An arginine sits on a strand of the DUF7662 domain-containing protein from Hyphomicrobiales, sharing a patch of surface with a glutamate and several hydrophobic side chains. That patch is the site for our binder, an antibody Fv.

The target sequence: MATYEMLTHYLAGRRENELILSLDKIEEIIGSPLPVTARKRPQYWANVVKDEQRSPPNRAARKAGYQAFLIPSLQQVRFLKSQN

The starting design: VH: QVQLVESGGGVVQPGRSLRLSCAASGFTFSDYGMHWVRQAPGKGLEWVAIILPDGSRKYYADSVKGRFTISRDNSKNTLHLQMNSLRAEDTAIYYCARTRPYSGGGLYSDIIDVWGQGTTVTVSS VL: QSVLTQPPSVSEAPRQRVTISCSGSSSDFNLTLANWYQQFPGKAPKLLIYYNRFRPSGVSDRFSGSKSGTSASLAISGLQSEDEAYYYCAALDYDGTSLVFGGGTKLTVL

Predicted structure:
């Protein structure tokens, strides 16, 4: 299974309207380290660009019906159920 | 019943120090991040500082860096703010504030769900 | 460095609807989540809306929130005199190291 597909499967099993996962927990879920960009750049998680320009974790969360928002100082990501 | 009760406010001259305390009850204090937020007379809310649940990380507003120190004693369920080199612009009501719990276990959020009643600090000559 | 701008005051008649805006100073606001606090004179603030649109338990469904791009909105329907208060939006700064409050909006029910 591709590393980010494991994040999609984890999130798809959730029912919460909002949840927070640490970046370390996300690495545990995907079985591999996150790139430095994923730890430092909010745009890597929460960009609003076209689908073909989305980063792998942004696409993974979106497939599970979540928007993702990085909090760099806390090293954690907020997942919000999409309104659409 | 979740409660936050601040104390230690008073009137002091510029350049002096005060130590604020906040007594927490009705919840497992060590599971929650804590904030100080202040409000100058007739003004809006201004964030001052945050401390993580275990005390491992602290962050400060630029206006207070180097002068204020946030700390916590999880064995006594207390939050503190040591305020040194006080200035007139530090005059405010100081609120103790708790983060909202979330499903991440031991992590905190930027959502403040419980506020104390505040304690007043007046810095004047 | 983020700045959240709110109108200083809004007013509307009883039973009507009012919207309070909260605008970020840069496009980075679209990467954050807005929370809303209600504060009556002489009282501590109270959480009203979190993460753009969710209501905590005990908050009336007359209060709703939304966020699009660099702007967040709090809407209050069926206005009552008891809704007269200051309303503050808040969000983390872009880098996530500090919490930022808007300047606050005084709501008057005429």
């Amino acid at each position: 299974m591709a590393t980010y597909e494991m994040l999609t499967h984890y999130l798809a099993g959730r029912r919460e309207n909002e949840l927070i996962l640490s970046l370390d927990k996300i690495e545990e879920i995907i079985g591999s380290p996150l790139p430095v960009t994923a730890r430092k750049r909010p745009q890597y998680w929460a960009n609003v660009v076209k689908d073909e320009q989305r980063s792998p974790p942004n696409r993974a969360a979106r497939k599970a019906g979540y928007q993702a928002f990085l909090i760099p100082s806390l090293q954690q990501v907020r997942f919000l159920k999409s309104q659409n | 019943q979740v409660q936050l009760v601040e104390s230690g406010g008073g009137v002091v001259q510029p350049g002096r120090s005060l130590r604020l305390s906040c007594a927490a009850s009705g919840f497992t204090f060590s599971d929650y991040g804590m904030h100080w937020v202040r409000q100058a007379p007739g003004k809006g809310l201004e964030w001052v500082a945050i401390i993580l649940p275990d005390g491992s990380r602290k962050y400060y507003a630029d206006s207070v860096k180097g002068r204020f120190t946030i700390s916590r004693d999880n064995s006594k369920n207390t939050l503190h703010l040591q305020m040194n080199s006080l200035r007139a612009e530090d005059t405010a009501i100081y609120y103790c504030a708790r983060t909202r719990p979330y499903s991440g276990g031991g992590l905190y959020s930027d959502i403040i769900d419980v506020w104390g009643q505040g304690t007043t600090v007046t810095v004047s000559s | 460095q983020s700045v959240l701008t709110q109108p200083p005051s809004v007013s509307e008649a009883p039973r009507q609807r009012v919207t309070i805006s909260c605008s970020g100073s840069s496009s980075d606001f679209n990467l954050t989540l807005a929370n809303w606090y209600q504060q009556f004179p002489g009282k501590a603030p109270k959480l009203l809306i979190y993460y753009n649109r969710f209501r905590p338990s005990g908050v009336s469904d007359r209060f709703s929130g939304s966020k699009s791009g660099t702007s967040a909105s709090l809407a209050i329907s069926g206005l009552q005199s008891e809704d007269e208060a200051y309303y503050y939006c808040a969000a983390l700064d872009y880098d996530g190291t500090s919490l930022v409050f808007g300047g606050g909006t005084k709501l008057t029910v005429l």

Every structure here, and every verdict on binding, is computed rather than measured. Binder residues are marked HC (heavy chain) or LC (light chain) and numbered sequentially along each chain, while unmarked residues belong to the target.

The arginine is Arg78. At the start it forms a salt bridge with HC Asp110 and touches LC Leu33 and LC Tyr51. LC CDR2 lies over Glu18 and Leu80, and HC CDR2 and LC CDR3 meet at Ser73. Each variant is built on the best design so far, the baseline, and its replacements are kept only if it ranks higher.

Should HC p.Tyr59Phe/LC p.Arg53Trp be made, recognition of the target is predicted to continue about unaltered. In CDR2, HC Tyr59 only grazes Ser73, whereas phenylalanine settles against Leu74. LC Trp53 keeps the arginine's contact with Gln83 but loses its hydrogen bond to the Lys81 backbone. Gain and loss may simply cancel.

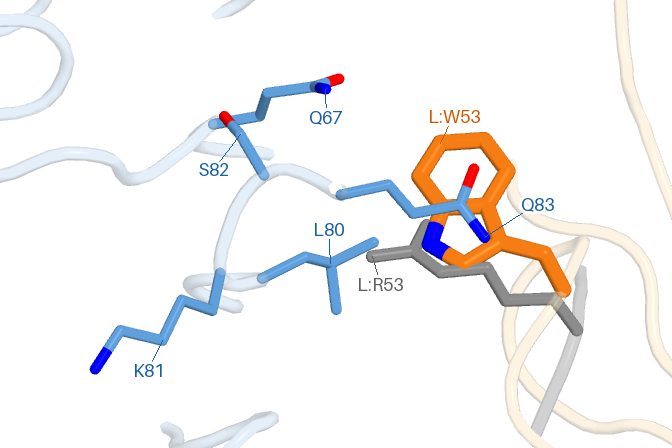
LC p.Arg53Trp near Lys81 and Gln83, with the old side chain gray, the new one orange and target residues blue. Dashes in these pictures mark polar contacts in a single prediction; only those that persist from model to model count as bonds in the text.

HC p.Asp110Arg/LC p.Leu92Phe is predicted to be highly detrimental to binding, relative to the baseline. The original CDR3 residues pair with Arg78 and rest on Ile71, respectively, and the variant cannot be placed reliably on the target. A positive charge facing Arg78 is a plausible cause, though the bulkier LC ring could also interfere.

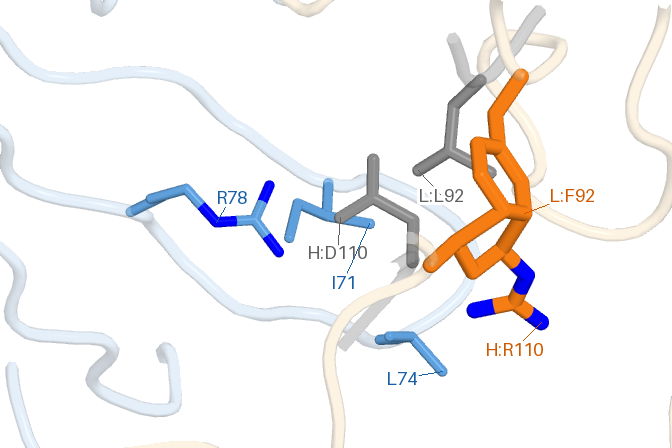
HC p.Asp110Arg/LC p.Leu92Phe with target Ile71, Leu74 and Arg78.

The HC p.Leu52Asp/p.Asp110Glu variant's modelled binding roughly parallels the baseline's. HC Leu52 in CDR2 has only a marginal contact with Leu74 to lose, and aspartate finds no lasting partner. HC Glu110 preserves the salt bridge to Arg78, suggesting there is room for a longer acid.

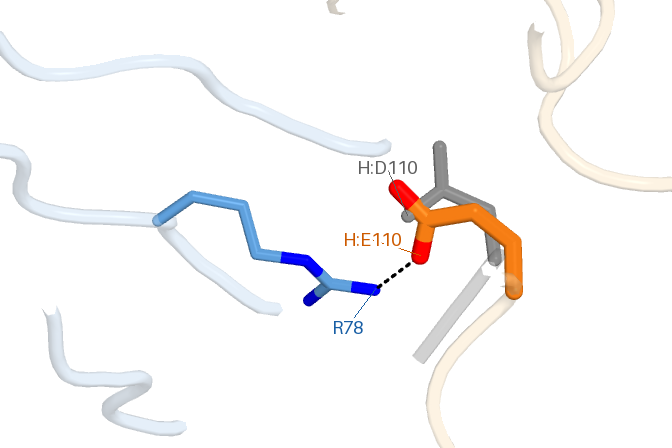
HC p.Asp110Glu beside target Arg78.

Carrying HC p.Asp110Gly/LC p.Leu33Phe, the binder is expected to interact far more weakly than the baseline does. No dependable bound structure emerges. Glycine removes the acid facing Arg78, while phenylalanine may crowd the space that LC Leu33, in CDR1, fills against Phe69, Arg78 and Leu80. Either could be responsible.

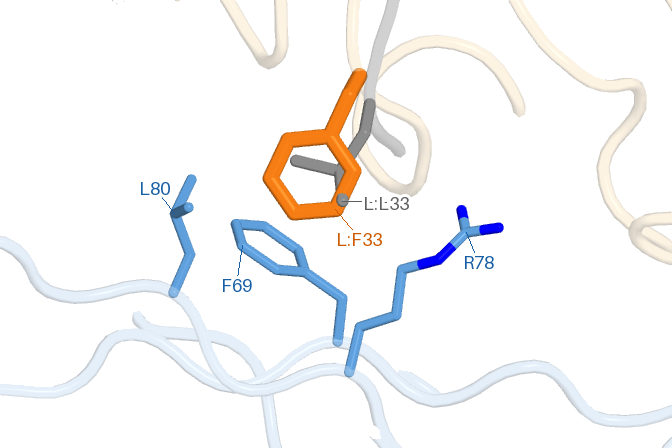
LC p.Leu33Phe among target Phe69, Arg78 and Leu80.

Versus the baseline, HC p.Tyr59Trp/LC p.Phe54Leu is predicted to bind better. Where tyrosine skims Ser73, the broad ring of HC Trp59 covers both Ser73 and Leu74. In CDR2, LC Leu54 retains the contacts with Asn17 and Leu80 and adds Glu18. A closer fit at either spot could explain the gain, and both replacements enter the baseline.

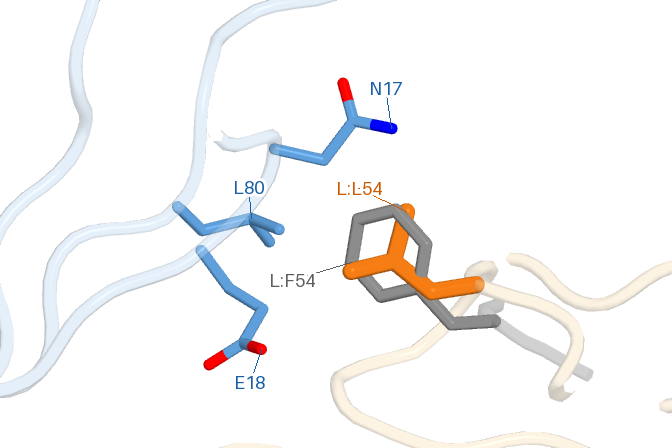
LC p.Phe54Leu with target Asn17, Glu18 and Leu80.

Should HC p.Leu107Phe/LC p.Thr97Ser be made, recognition is expected to improve. The backbone hydrogen bond from HC position 107 moves from Gln76 to Arg78. Its neighbour, HC Tyr108, leaves Leu74 and Gln76 to lie against Ile20 and hydrogen-bond to Glu18. LC position 97 stays at the fringe of Ser73. The rearranged HC CDR3 may be what helps, but neither replacement is tested alone, and both carry forward.

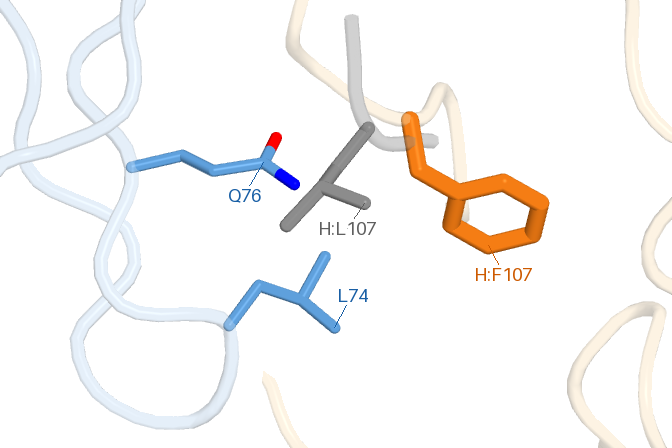
HC p.Leu107Phe near target Leu74 and Gln76.

LC p.Leu54Arg is computed to be detrimental to binding, relative to this baseline. Arginine forms a salt bridge with Glu18 and hydrogen bonds to the Asn17 and Lys81 backbones, but gives up leucine's packing against Glu18 and Leu80. LC Arg53 also loses its own bond to Lys81. The new polar contacts may not repay the lost packing and the cost of taking a charge out of water.

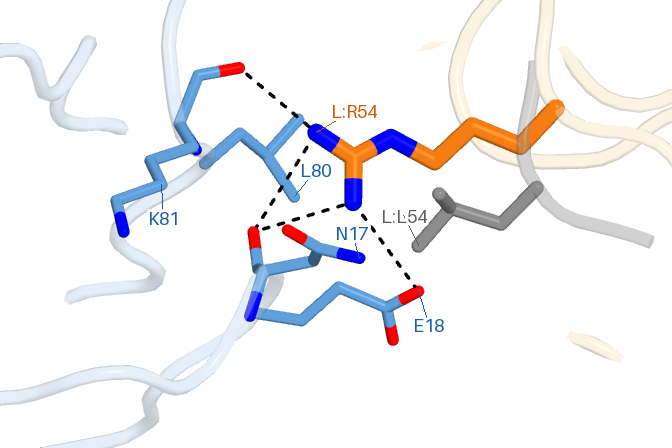
LC p.Leu54Arg with target Asn17, Glu18, Leu80 and Lys81.

The HC p.Gly106Asp variant's predicted binding is about level with the baseline's. The CDR3 glycine hardly reaches Ile20 and Gln76, whereas aspartate hydrogen-bonds to Gln76. Meanwhile HC Asp110 loses its salt bridge to Arg78, so that bridge can apparently be traded away in some settings.

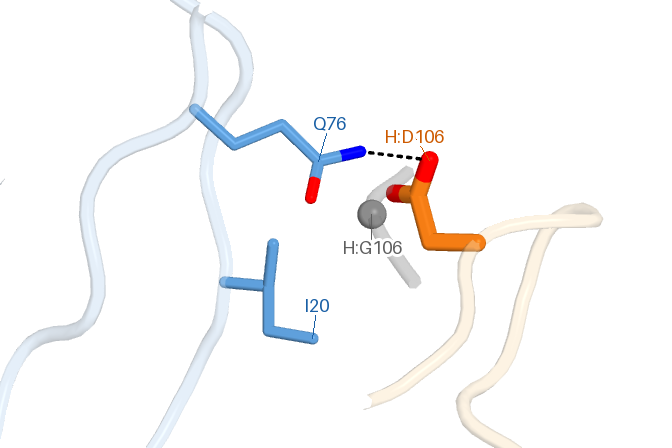
HC p.Gly106Asp near target Ile20 and Gln76.

Carrying HC p.Tyr108Met/LC p.Gly96Arg, the binder forms a much weaker modelled interaction than the baseline. Methionine lies against Glu18 and Ile20 but lacks tyrosine's hydrogen bond to Glu18. In CDR3, LC Arg96 loses glycine's backbone bond to Ser73, and LC Asp95 and HC Trp59 let go of that serine too. The loop may need glycine's flexibility, although the replacements cannot be judged separately.

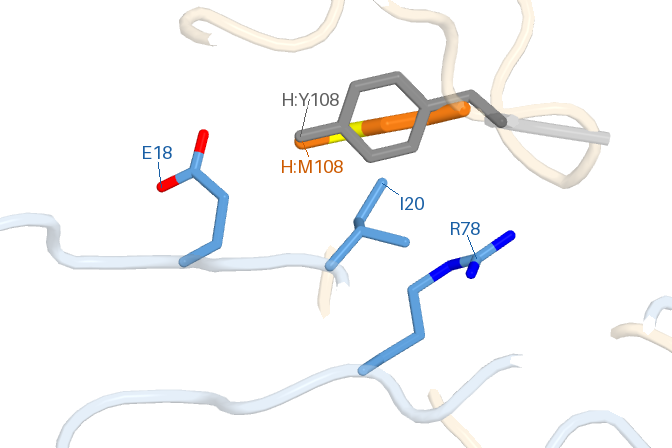
HC p.Tyr108Met with target Glu18, Ile20 and Arg78.

Versus the baseline, LC p.Asn30Tyr/p.Leu33Val is expected to bind far worse. LC position 30 makes only glancing contacts before and after, and valine still meets Phe69 as leucine does. Farther off, HC Tyr102 releases Ile20 and LC Tyr51 loses its bond to Arg78. The local contacts do not explain so large a drop.

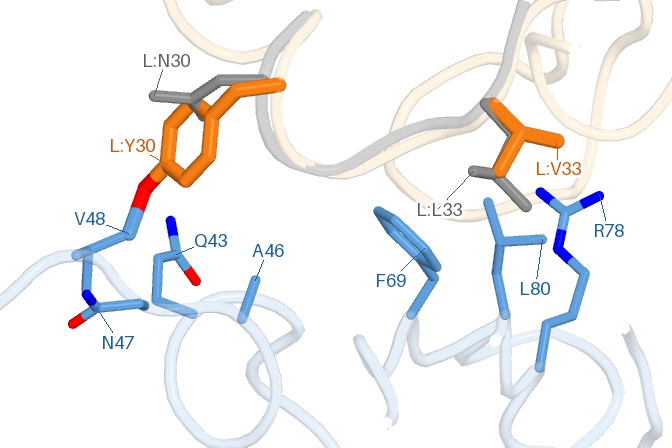
LC p.Asn30Tyr/p.Leu33Val near target Gln43, Val48, Phe69 and Arg78.

Should HC p.Gly105Asn/p.Tyr108Asn be made, predicted recognition stays much the same. HC Asn108 loses tyrosine's bond to Glu18 and most of its contact with Ile20. But where glycine has no regular partner, HC Asn105 bonds to Ser22 and the Ile20 backbone and leans on Lys25, while the nearby loop backbone also bonds to Ile20. This new grip may offset the missing ring.

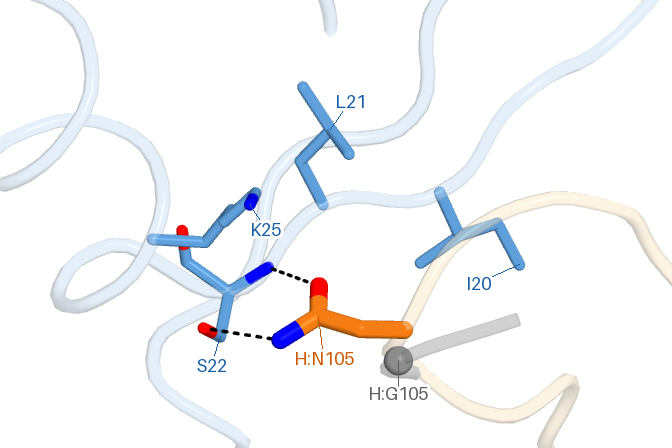
HC p.Gly105Asn alongside target Ile20, Ser22 and Lys25.

HC p.Tyr102Ile is likely to be about neutral for modelled binding, relative to the baseline. The CDR3 tyrosine rests on Ile20 and bonds to its backbone, while isoleucine makes no persistent contact. Compensation may come from elsewhere, including a new salt bridge between HC Arg100 and Glu18.

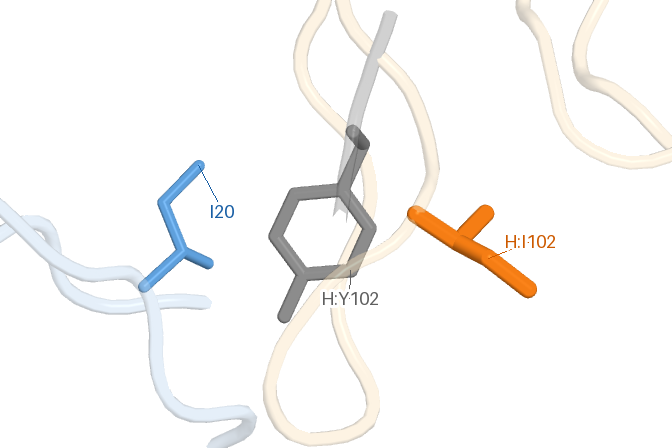
HC p.Tyr102Ile beside target Ile20.

The HC p.Tyr108Glu variant's computed binding falls far below the baseline's. Glutamate keeps the contact with Ile20 and even forms a salt bridge with Arg78, but the hydrogen bond to Glu18 is gone. Placing a negative charge close to Glu18 and the greasy Ile20 probably costs more than the bridge returns.

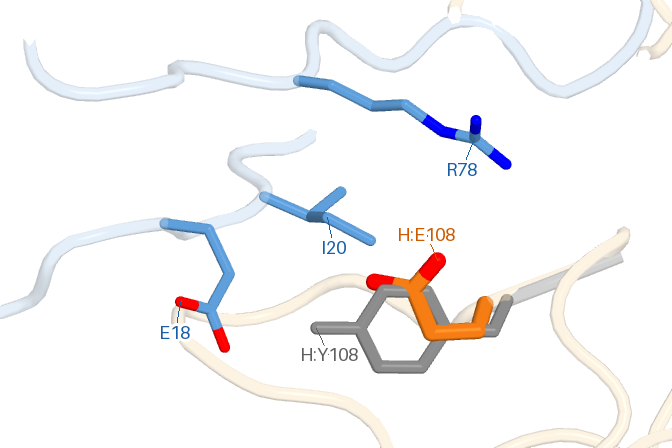
HC p.Tyr108Glu among target Glu18, Ile20 and Arg78.

Carrying HC p.Asp110Pro, the binder is predicted to hold the target far more weakly than the baseline does, and its position becomes uncertain. This time the effect belongs to HC position 110 alone. Proline both removes the charge that pairs with Arg78 and restricts the backbone, so loop shape may matter as well as the salt bridge.

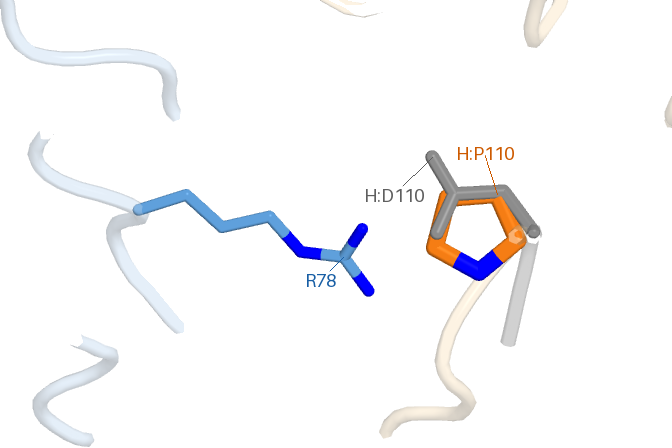
HC p.Asp110Pro, laid onto the baseline's pose, beside target Arg78.

Versus the baseline, HC p.Phe107Tyr/LC p.Arg53Ser is computed to bind much worse. The short LC Ser53 reaches neither Lys81 nor Gln83, both of which arginine contacts. The backbone bond at HC position 107 switches from Arg78 to Gln76, and HC Tyr102 comes off Ile20. The lost reach, the shifted loop or both may be to blame.

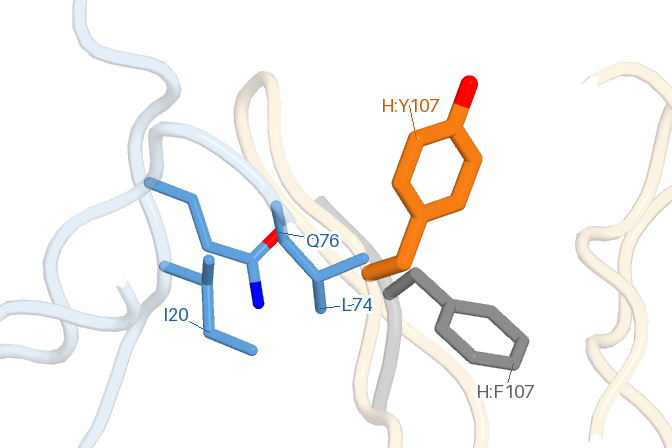
HC p.Phe107Tyr with target Ile20, Leu74 and Gln76.

Should LC p.Tyr94Lys/p.Gly96Asn be made, recognition is expected to deteriorate sharply. In the baseline, LC Tyr94 lies against Pro42 and hydrogen-bonds to Gln43, while the LC Gly96 backbone bonds to Ser73. The variant yields no trustworthy complex to inspect. Losing that glycine again accompanies a large drop, but again alongside another replacement.

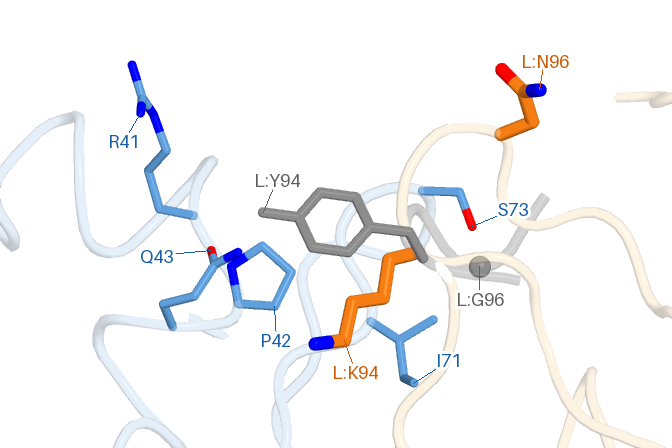
LC p.Tyr94Lys/p.Gly96Asn near target Pro42, Gln43 and Ser73.

LC p.Tyr51Thr is predicted to benefit binding, relative to the baseline. The CDR2 tyrosine touches Glu18 and Arg78 but hydrogen-bonds only to Arg78. Threonine bonds to both and nestles against Glu18 and Leu80. HC Tyr108 now reaches Arg78 as well, perhaps using space the ring has vacated. The replacement joins the baseline.

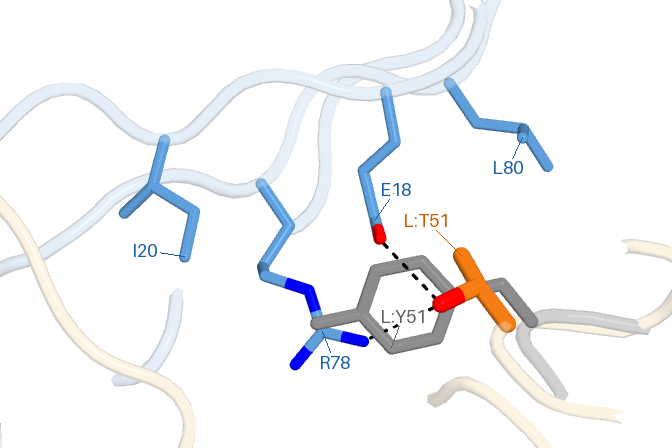
LC p.Tyr51Thr among target Glu18, Arg78 and Leu80.

The LC p.Leu33Gly variant greatly underperforms the baseline in predicted binding. Leucine presses against Phe69 and Arg78, and glycine has no side chain to offer either. LC Thr51 also loses its bond to Arg78, which suggests that the leucine helps hold the target's arginine in place.

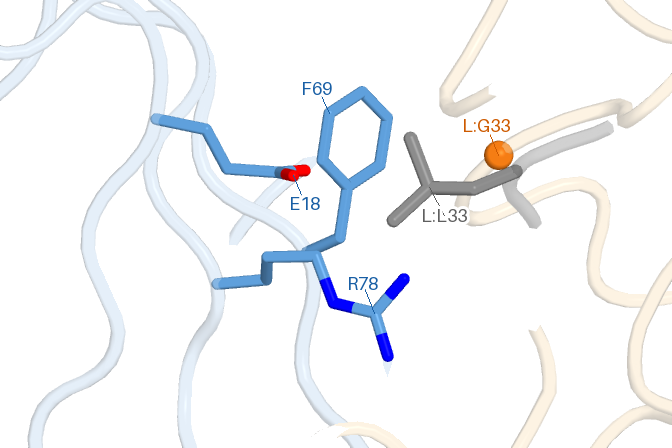
LC p.Leu33Gly with target Glu18, Phe69 and Arg78.

The best design overall carries HC p.Tyr59Trp/p.Leu107Phe and LC p.Tyr51Thr/p.Phe54Leu/p.Thr97Ser. It is predicted to bind far better than the starting design, with a confidently modelled interface.

Its sequence: VH: QVQLVESGGGVVQPGRSLRLSCAASGFTFSDYGMHWVRQAPGKGLEWVAIILPDGSRKWYADSVKGRFTISRDNSKNTLHLQMNSLRAEDTAIYYCARTRPYSGGGFYSDIIDVWGQGTTVTVSS VL: QSVLTQPPSVSEAPRQRVTISCSGSSSDFNLTLANWYQQFPGKAPKLLIYTNRLRPSGVSDRFSGSKSGTSASLAISGLQSEDEAYYYCAALDYDGSSLVFGGGTKLTVL

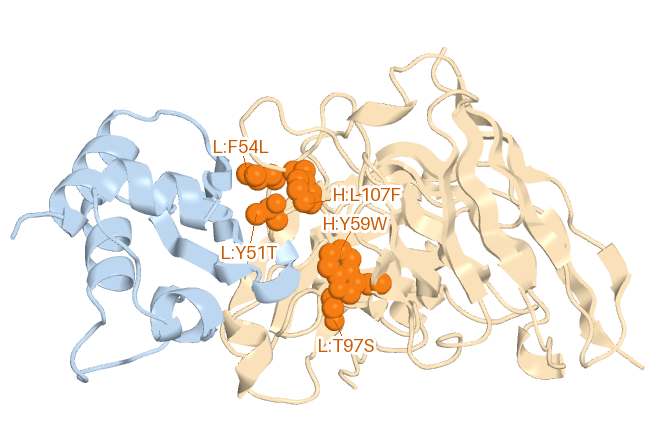
The whole final complex, with the target pale blue, the binder pale orange and side chains that differ from the start as orange spheres.

What does this target want from a binder? The predictions favor surrounding Arg78 and Glu18 with complementary side chains: an acid at HC 110, a small hydrogen-bonding threonine at LC 51, a leucine at LC 33 that also covers Phe69, and a tyrosine at HC 108 that also covers Ile20. On one flank, they favor leucine at LC 54 against Leu80, with LC Arg53 reaching Lys81 and Gln83. On the other, the preferred design sets the aromatic HC Trp59 and HC Phe107 against Leu74 and keeps LC Gly96 for its backbone bond to Ser73. The support for those last positions, and for LC Arg53, comes only from paired replacements.

The predictions argue against proline at HC 110, and probably other nonacidic residues there, as well as glutamate at HC 108, arginine at LC 54 and stripping the side chain from LC 33. They also warn against chasing charge pairs: on this surface, a new salt bridge can be a poor exchange for a side chain that already fits.